# Reshaping a nanobody against a thioredoxin-like protein

The surface this nanobody covers combines an exposed strand, its neighbouring helices and several loops, with acidic side chains scattered among nonpolar ones. It belongs to a thioredoxin-like fold domain-containing protein from Luminiphilus syltensis. Every structure and binding effect here is computed, and none is measured.

Target sequence: MAIDAHSSEAQLLLVFSEQCGACQKFESEVGPIYGKTALAEAMPLTKITIEEWREGHHNLPYEELGPVFGTPTFIQIIDGKEVDRITGYTNDELFWLGVARMENRLGHSP

Starting nanobody: QVQLVESGGGLVQAEGSLRLSCLVSGDVNFNNDMGWYRQAPGKQREFVARIGYRGRTKYADSVRGRFTISKDNSKKTLYLQMGSLQPEDTAVYYCRLYSYDNYWGQGTQVTVSS

Predicted complex (target, then binder):
């Protein structure tokens, strides 16, 4: 195992609002499950509120973030920088297809 | 069941040093990003430093070069080494575990006297 190969870090950042119906649907359908997947070890999921997002770059430890126009928005962060995103949430099947694309970018399937 | 407990705060003279610790307990995989925030009286909470689960770091501009974030996975402990402290660093310092549920510590007071 090459210890030096651990220089890259990935996260999935969920920008959400408690008053958002699609956010509530994500929470009920995927929220309890995501942390139990092998993907979560390589790409942990973190929620932040739309309010924290709007406080701006000085309070978020990420760079090169695109604007967020609605919730939920799922942002793939690699080494502190946005590289991909999924806007909105329709159902779990479409969500898992979107994160499969993100997983391929990590270069290691579970 | 996850708890974050800060320690190491106190009163220190300007130009002094302190090391803060944050012990993570409970049934948690210590693979998440962690960070430090601070809040001075009457001000909004602000980001101080973050360490990624594989060791990448990021610092607020106001502390870069003076503070060092680190962690010890075997002890489930996050650290903040603070050097060249100034009165403007006076605040309650909070640790954060970046996760789906987001966990915060209770805070530890750092007071820097002139």
């Amino acid at each position: 195992m090459a210890i030096d190969a651990h220089s890259s870090e990935a996260q999935l950042l969920l920008v959400f609002s408690e008053q958002c119906g699609a956010c509530q649907k994500f929470e009920s359908e995927v929220g309890p499950i995501y942390g139990k997947t092998a993907l979560a070890e390589a790409m942990p999921l973190t929620k932040i509120t739309i309010e924290e997002w709007r406080e701006g770059h000085h309070n978020l430890p990420y760079e090169e973030l695109g604007p967020v126009f609605g919730t939920p928005t799922f942002i793939q962060i690699i080494d502190g920088k946005e590289v991909d995103r999924i806007t909105g949430y329709t159902n779990d099947e479409l969500f898992w297809l979107g994160v499969a694309r993100m997983e391929n970018r990590l270069g290691h399937s579970p | 069941q996850v708890q974050l407990v800060e320690s190491g705060g106190g009163l220190v003279q300007a130009e002094g040093s302190l090391r803060l610790s944050c012990l993570v307990s409970g049934d948690v995989n210590f693979n998440n990003d962690m960070g430090w925030y601070r809040q001075a009286p009457g001000k909004q909470r602000e980001f101080v430093a973050r360490i990624g689960y594989r060791g990448r770091t990021k610092y607020a501009d106001s502390v870069r070069g003076r503070f060092t974030i680190s962690k010890d996975n075997s002890k489930k402990t996050l650290y903040l080494q603070m050097g060249s402290l100034q009165p403007e660093d006076t605040a309650v310092y909070y640790c954060r575990l970046y996760s789906y549920d987001n966990y915060w510590g209770q805070g530890t007071q750092v007071t820097v006297s002139s």

Numbering runs sequentially along each chain, without an antibody scheme. Each round makes swaps in the binder and compares the result with the reference, the best design so far.

## Round 1: G to L at position 52, Y to F at position 98

Gain, loss or no change from these swaps?

Prediction: Loss. In CDR2, L52 rests against target E9, which glycine only grazed. In CDR3, F98 gives up tyrosine's packing on target P61 and scarcely reaches T46. Either swap could be responsible, and neither is kept.

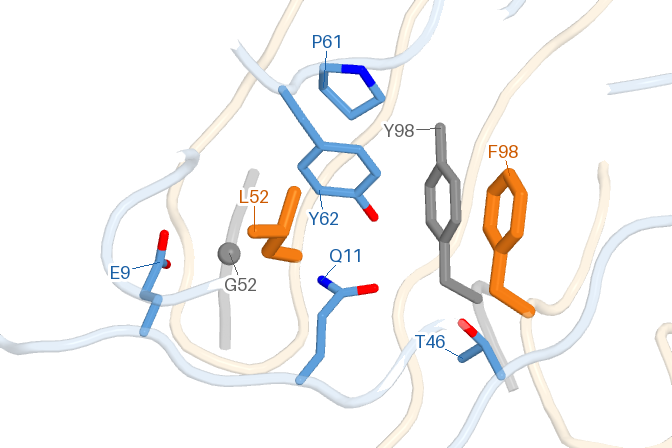
G to L at 52 and Y to F at 98 near target E9, T46 and P61, with old side chains gray, new ones orange and target residues blue. Here and below, any dashes link polar atoms that lie close in one sampled model; the text counts only contacts that most of the models share.

## Round 2: K to G at position 58

Which way does predicted affinity move?

Prediction: It stays about where it is. Binder K58 in CDR2 lies against target P61 and forms a salt bridge with E63, while glycine makes no lasting contact. That charge pair seems dispensable. The reference keeps lysine.

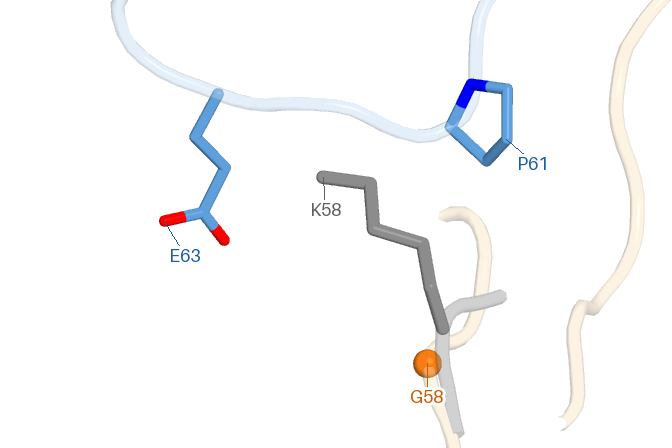
K to G at 58, beside target P61 and E63.

## Round 3: N to I at position 32, N to L at position 102

Does this pair improve or worsen modelled binding?

Prediction: Neither; it looks neutral. Position 32 in CDR1 loses a faint touch on target P44. In CDR3, L102 trades a hydrogen bond to target K47's backbone for packing, and binder S99 loses its bond there too. The changes may offset each other, and neither is kept.

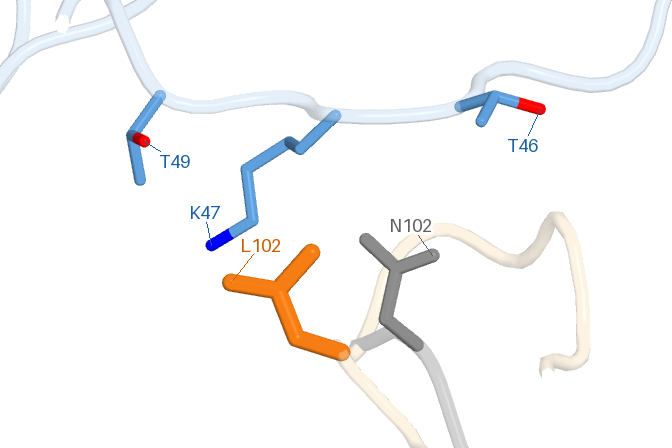
N to L at 102, beside target T46 and K47.

## Round 4: Y to F at position 98

True or false: this swap changes predicted binding very little.

Prediction: False; binding improves. F98 keeps the ring against target T46 and P61, and its backbone gains a hydrogen bond to T46. Tyrosine's hydroxyl may be unwelcome in this spot. F98 joins the reference, which points to L52 as the trouble in round 1.

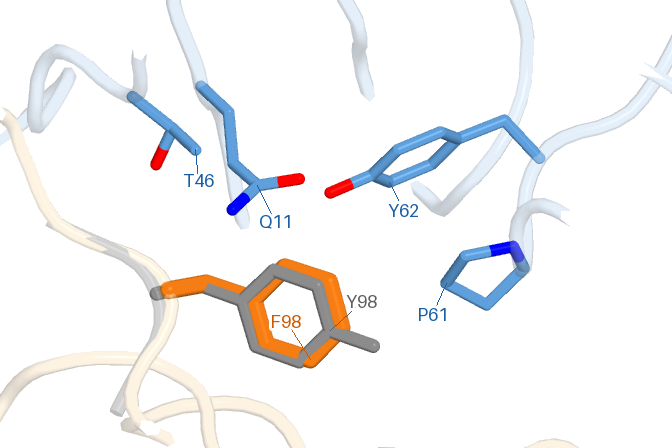
Y to F at 98, beside target T46 and P61.

## Round 5: Y to F at position 53, F to Y at position 98

Where does this variant stand?

Prediction: Behind the reference. In CDR2, F53 still touches target E9 and P44 but has no hydroxyl to bond with the backbone of A10 and A42. Y98 loses the bond to target T46. Undoing round 4 could explain the loss by itself. Both swaps are dropped.

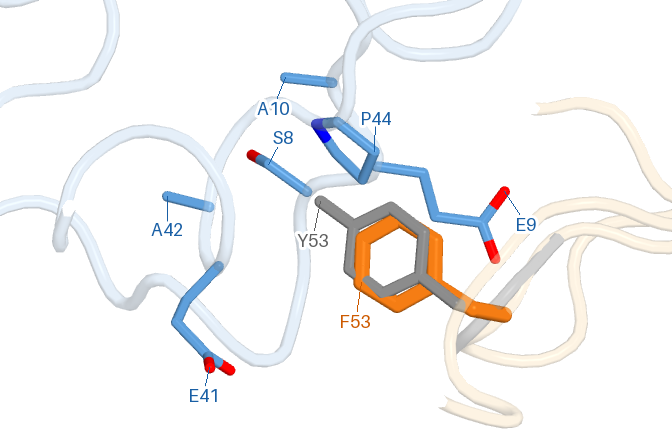
Y to F at 53, near target E9, A10, A42 and P44.

## Round 6: G to N at position 55, N to Q at position 102

Is this a gain, a loss or no change?

Prediction: A large loss. Q102 preserves the bond to target K47's backbone, but N55 loses glycine's backbone bond to target E9. The binder shifts, and its framework loses bonds to target N59. CDR2 may need glycine's flexibility, though the pair leaves this unproven. Neither is kept.

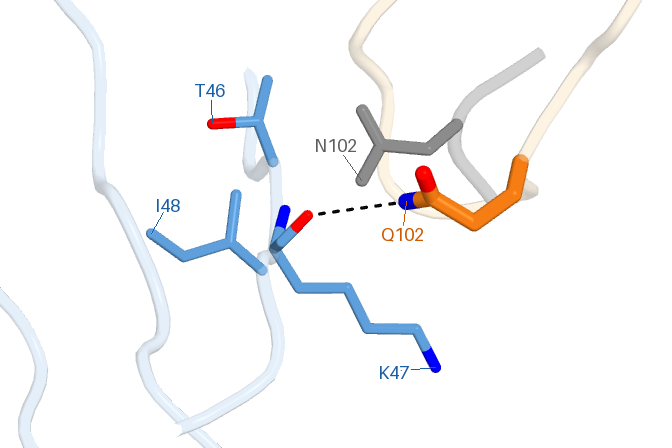
N to Q at 102, beside target T46, K47 and I48.

## Round 7: D to M at position 33, R to L at position 56

In which direction does computed affinity go?

Prediction: Upward. Binder D33 in CDR1 bonds to target Q11 but sits near the like charge of E9. Methionine removes that repulsion and settles against target P61 and Y62. L56 gives up arginine's salt bridge with target D79, yet still touches it and keeps the backbone bond to E9.

Binder Y53 also loses its bonds to target A10 and A42. Charge relief and nonpolar packing plausibly outweigh the losses, but neither swap can take sole credit. Both are carried forward.

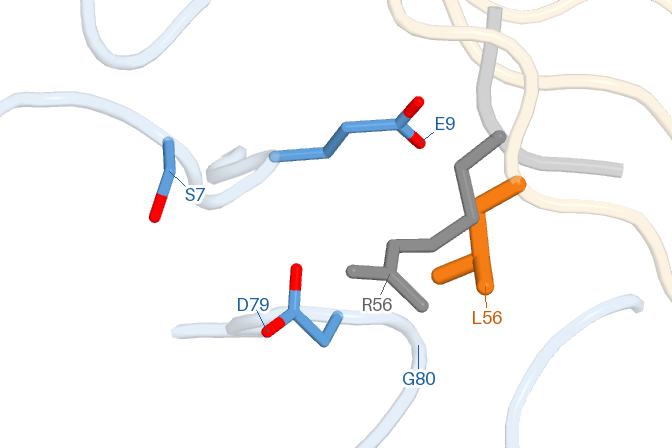
R to L at 56, near target E9 and D79.

## Round 8: F to Y at position 98, Y to L at position 100

Do these swaps help or hurt predicted binding?

Prediction: They hurt it greatly. In the reference, Y100 of CDR3 nestles among target F26, E27, G31, L45 and K47, hydrogen bonding to E27. The variant has no reliable binding arrangement to inspect. Removing that ring while restoring the less favored Y98 may cost too much. Both are dropped.

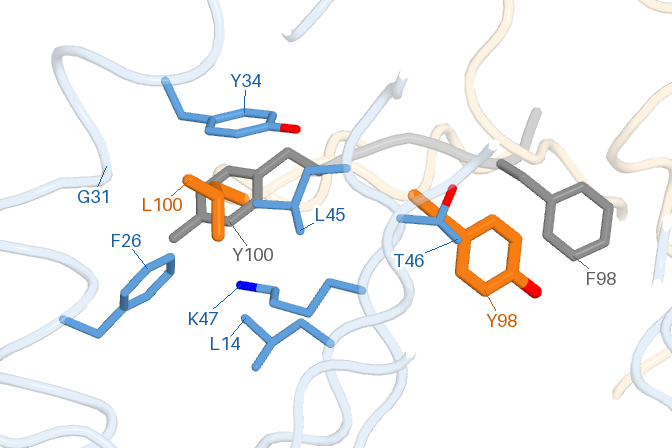
Y to L at 100 and F to Y at 98, near target F26, G31, L45 and T46.

## Round 9: Y to V at position 100

True or false: modelled binding hardly changes.

Prediction: False; binding deteriorates. Valine touches target L45 and K47 but no longer reaches F26, E27 or G31, and the backbone bond to L45 goes too. A short, branched side chain seems unable to fill this site. Y100 stays.

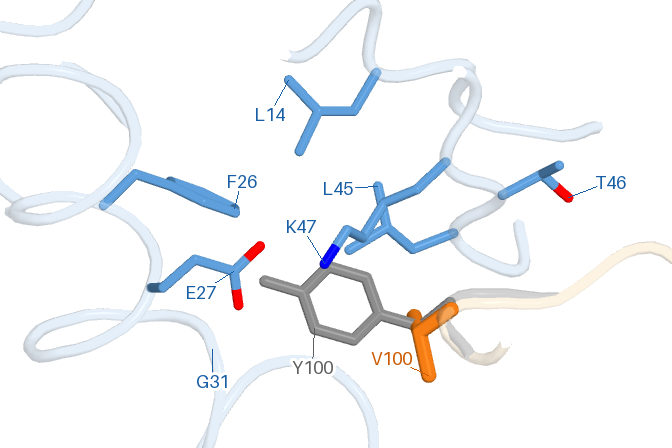
Y to V at 100, among target F26, E27, L45 and K47.

## Round 10: F to I at position 98, N to S at position 102

How does this variant compare with the reference?

Prediction: Far behind it. The swaps remove the ring lying on target T46 and P61 and shorten the side chain that bonds to K47's backbone. No trustworthy complex emerges, so contacts cannot divide the blame. Neither is kept.

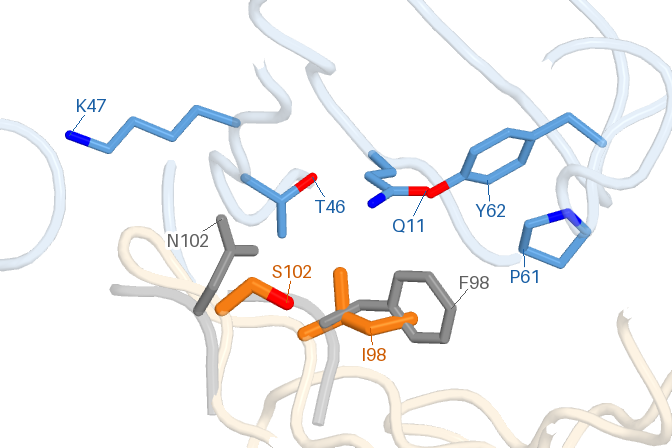
F to I at 98 and N to S at 102, near target T46, K47 and P61.

## Round 11: Y to F at position 100

Gain, loss or no change from removing this hydroxyl?

Prediction: Loss. Phenylalanine preserves the ring's packing and the backbone bond to target L45, but cannot hydrogen bond to E27. Elsewhere, binder R54 loses a bond to target H6. Unlike position 98, this site appears to reward the hydroxyl, so Y100 stays.

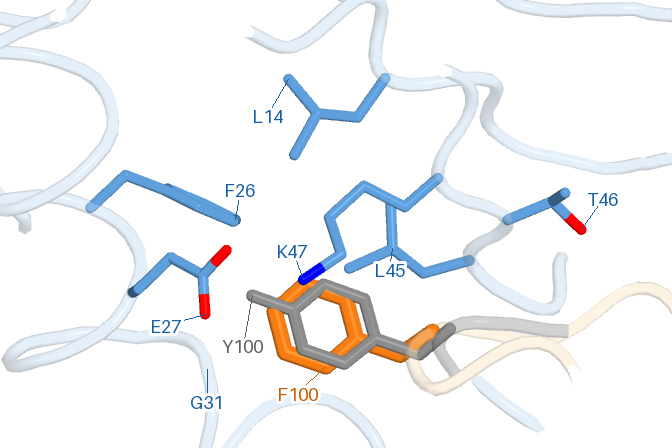
Y to F at 100, among target F26, E27, L45 and K47.

## Round 12: R to S at position 50, S to A at position 99

Where does predicted affinity head?

Prediction: Upward. In CDR2, S50 still touches target P61 but loses arginine's bond to its backbone. In CDR3, A99's backbone bonds to target T46, where serine's paired with K47. Binder Y53 regains its bonds to target A10 and A42. Smaller side chains may let the loops seat better, though their separate effects are unknown. Both join the reference.

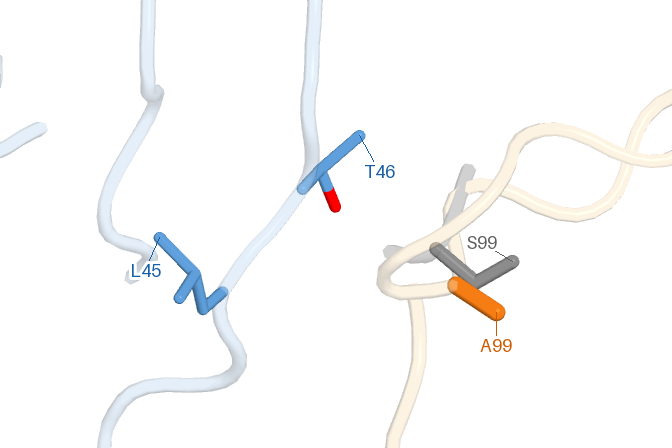
S to A at 99, beside target L45 and T46.

## Round 13: G to L at position 52, R to Y at position 54

Is modelled binding better or worse with this pair?

Prediction: Much worse. L52 presses on target E9, P61 and Y62, while Y54 keeps arginine's contacts with target S7 and E9 and adds S8. However, the binder shifts, and its framework residues Y37, R45 and F47 lose their bonds to target N59. Bulk at 52 is a suspect again. Both swaps are dropped.

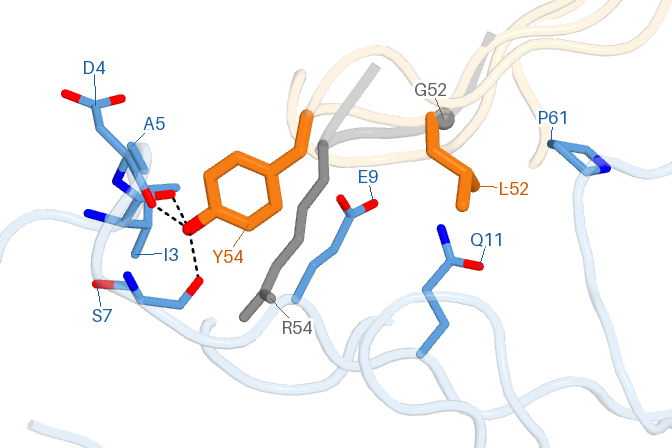
G to L at 52 and R to Y at 54 near target S7, E9 and P61, with the old binder overlaid on the new pose.

## Round 14: F to Y at position 98

True or false: predicted binding stays much the same.

Prediction: False; it deteriorates sharply. Y98 leaves target T46 and P61 for L60, the binder moves, and the framework bonds to target N59 break. As in round 4, the hydroxyl seems a poor fit. F98 stays.

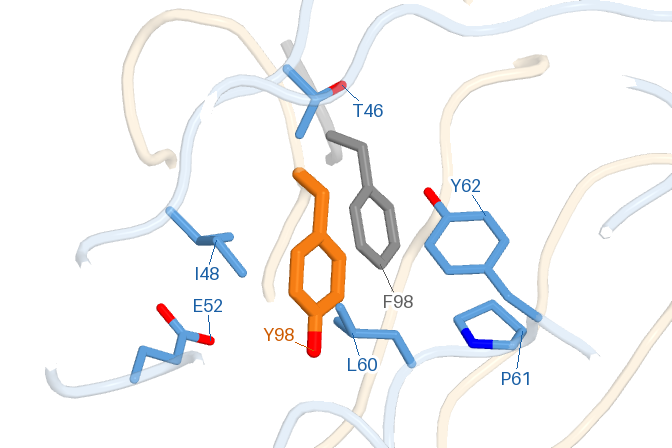
F to Y at 98, near target T46, L60 and P61.

## Round 15: G to Y at position 52

Where does this swap leave the design?

Prediction: Far behind the reference. Tyrosine reaches target E9, Q11, P61 and Y62, but the binder is displaced and again loses its framework bonds to target N59. This lone swap suggests that a large side chain at 52 acts as a wedge. Glycine stays.

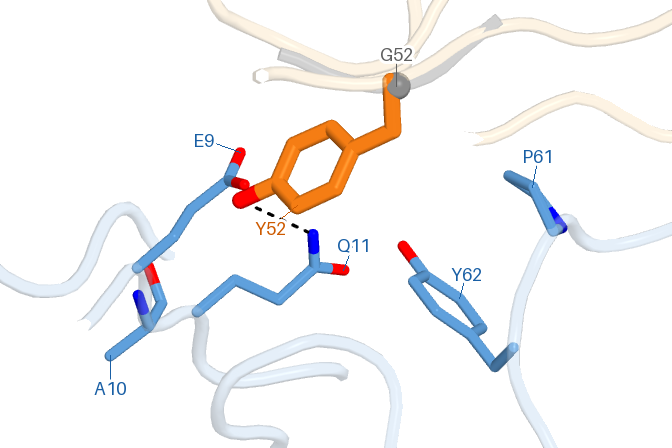
G to Y at 52 near target E9, Q11, P61 and Y62, with the old binder overlaid on the new pose.

## Round 16: R to F at position 54, Y to D at position 100

Do these swaps bring a gain, a loss or no change?

Prediction: A large loss. No dependable complex is modelled. Aspartate removes the ring at 100 and would put negative charge near target E27, a likely liability. The effect of replacing R54, which contacts target S7 and E9, cannot be separated out. Neither is kept.

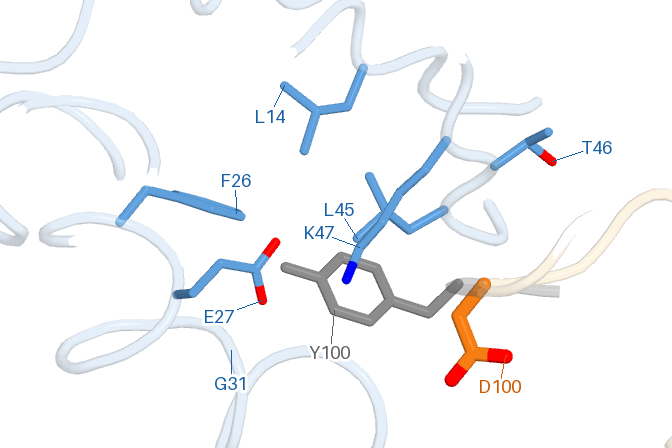
Y to D at 100, among target F26, E27, L45 and K47.

## Round 17: D to P at position 101

Which way does computed affinity shift?

Prediction: Upward. Binder D101 forms a salt bridge with target K47, which proline only brushes. Binder N102 gains a bond to target T46 and binder K58 one to Y62's backbone, while binder Y53 loses its bonds to target A10 and A42. These trades do not clearly explain the gain; proline may steady CDR3 in a useful shape. P101 is carried forward.

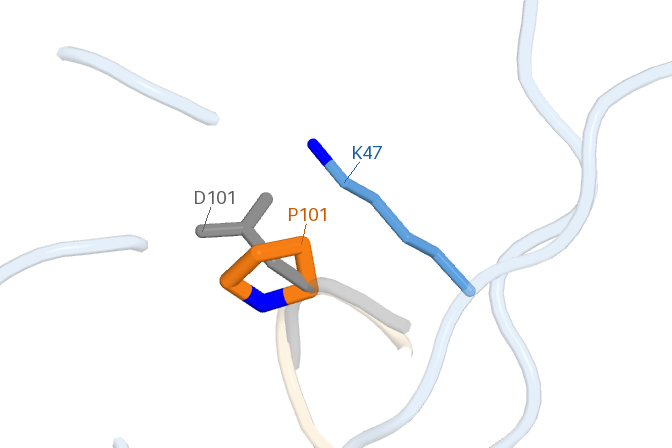
D to P at 101, beside target K47.

## Round 18: M to F at position 33, N to T at position 102

Does this pair strengthen or weaken predicted binding?

Prediction: It weakens it greatly. F33 covers target P61 and Y62 as methionine does, but binder F47 loses contact with P61. T102 loses asparagine's bonds to target T46 and K47. Crowding by the ring or the shorter reach of threonine could be responsible. Both are dropped.

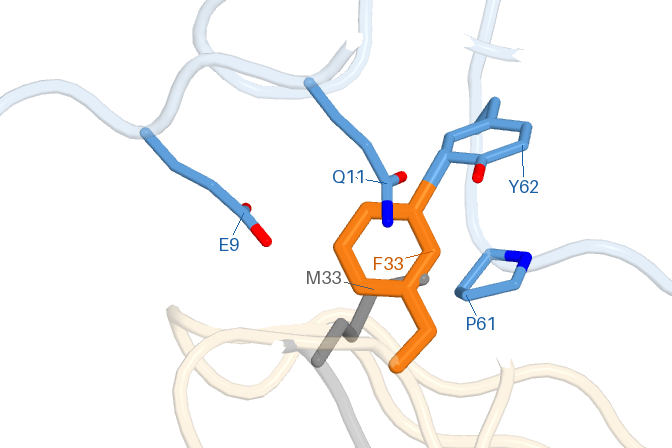
M to F at 33, beside target P61 and Y62.

## The resulting design

The best design is the one from round 17, carrying M33, S50, L56, F98, A99 and P101. It is predicted to bind far better than the start, with a confidently modelled interface.

Final nanobody: QVQLVESGGGLVQAEGSLRLSCLVSGDVNFNNMMGWYRQAPGKQREFVASIGYRGLTKYADSVRGRFTISKDNSKKTLYLQMGSLQPEDTAVYYCRLFAYPNYWGQGTQVTVSS

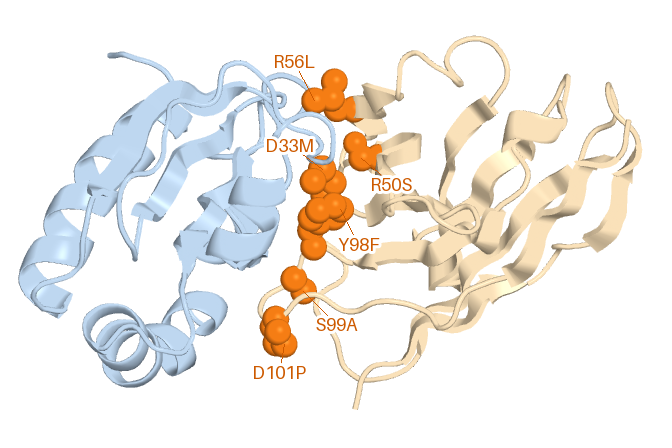
The final complex, with the target pale blue, the binder pale orange and side chains that differ from the start as orange spheres.

## What this target wants from a binder

The predictions favor a CDR3 laid along the target strand from L45 to K47. Binder position 100 wants tyrosine, with a ring for packing and a hydroxyl for target E27. Position 98 prefers phenylalanine, without the hydroxyl, against target P61. Proline is favored over aspartate at 101. Asparagine at 102 bonds to target T46 and K47, though it is never tested alone.

Around target E9, the favored CDR2 makes backbone bonds through positions 54 to 56 and keeps glycine at 52 and, less certainly, 55. Methionine at 33 supplies uncharged packing on target P61 and Y62. It arrives with L56, just as the small S50 and A99 arrive together, so the evidence supports these as pairs. Binder framework residues Y37, R45 and F47 hold target N59, and binder R96 pairs with target E52 in a salt bridge that goes untested.

The predictions argue against bulk at 52, tyrosine at 98 and a smaller side chain at 100, and hint that acidic residues near target E9 or E27 are best avoided. The salt bridges at binder positions 56, 58 and 101 appear expendable, while every variant that shifts the binder and breaks its framework bonds to target N59 is predicted to bind far worse.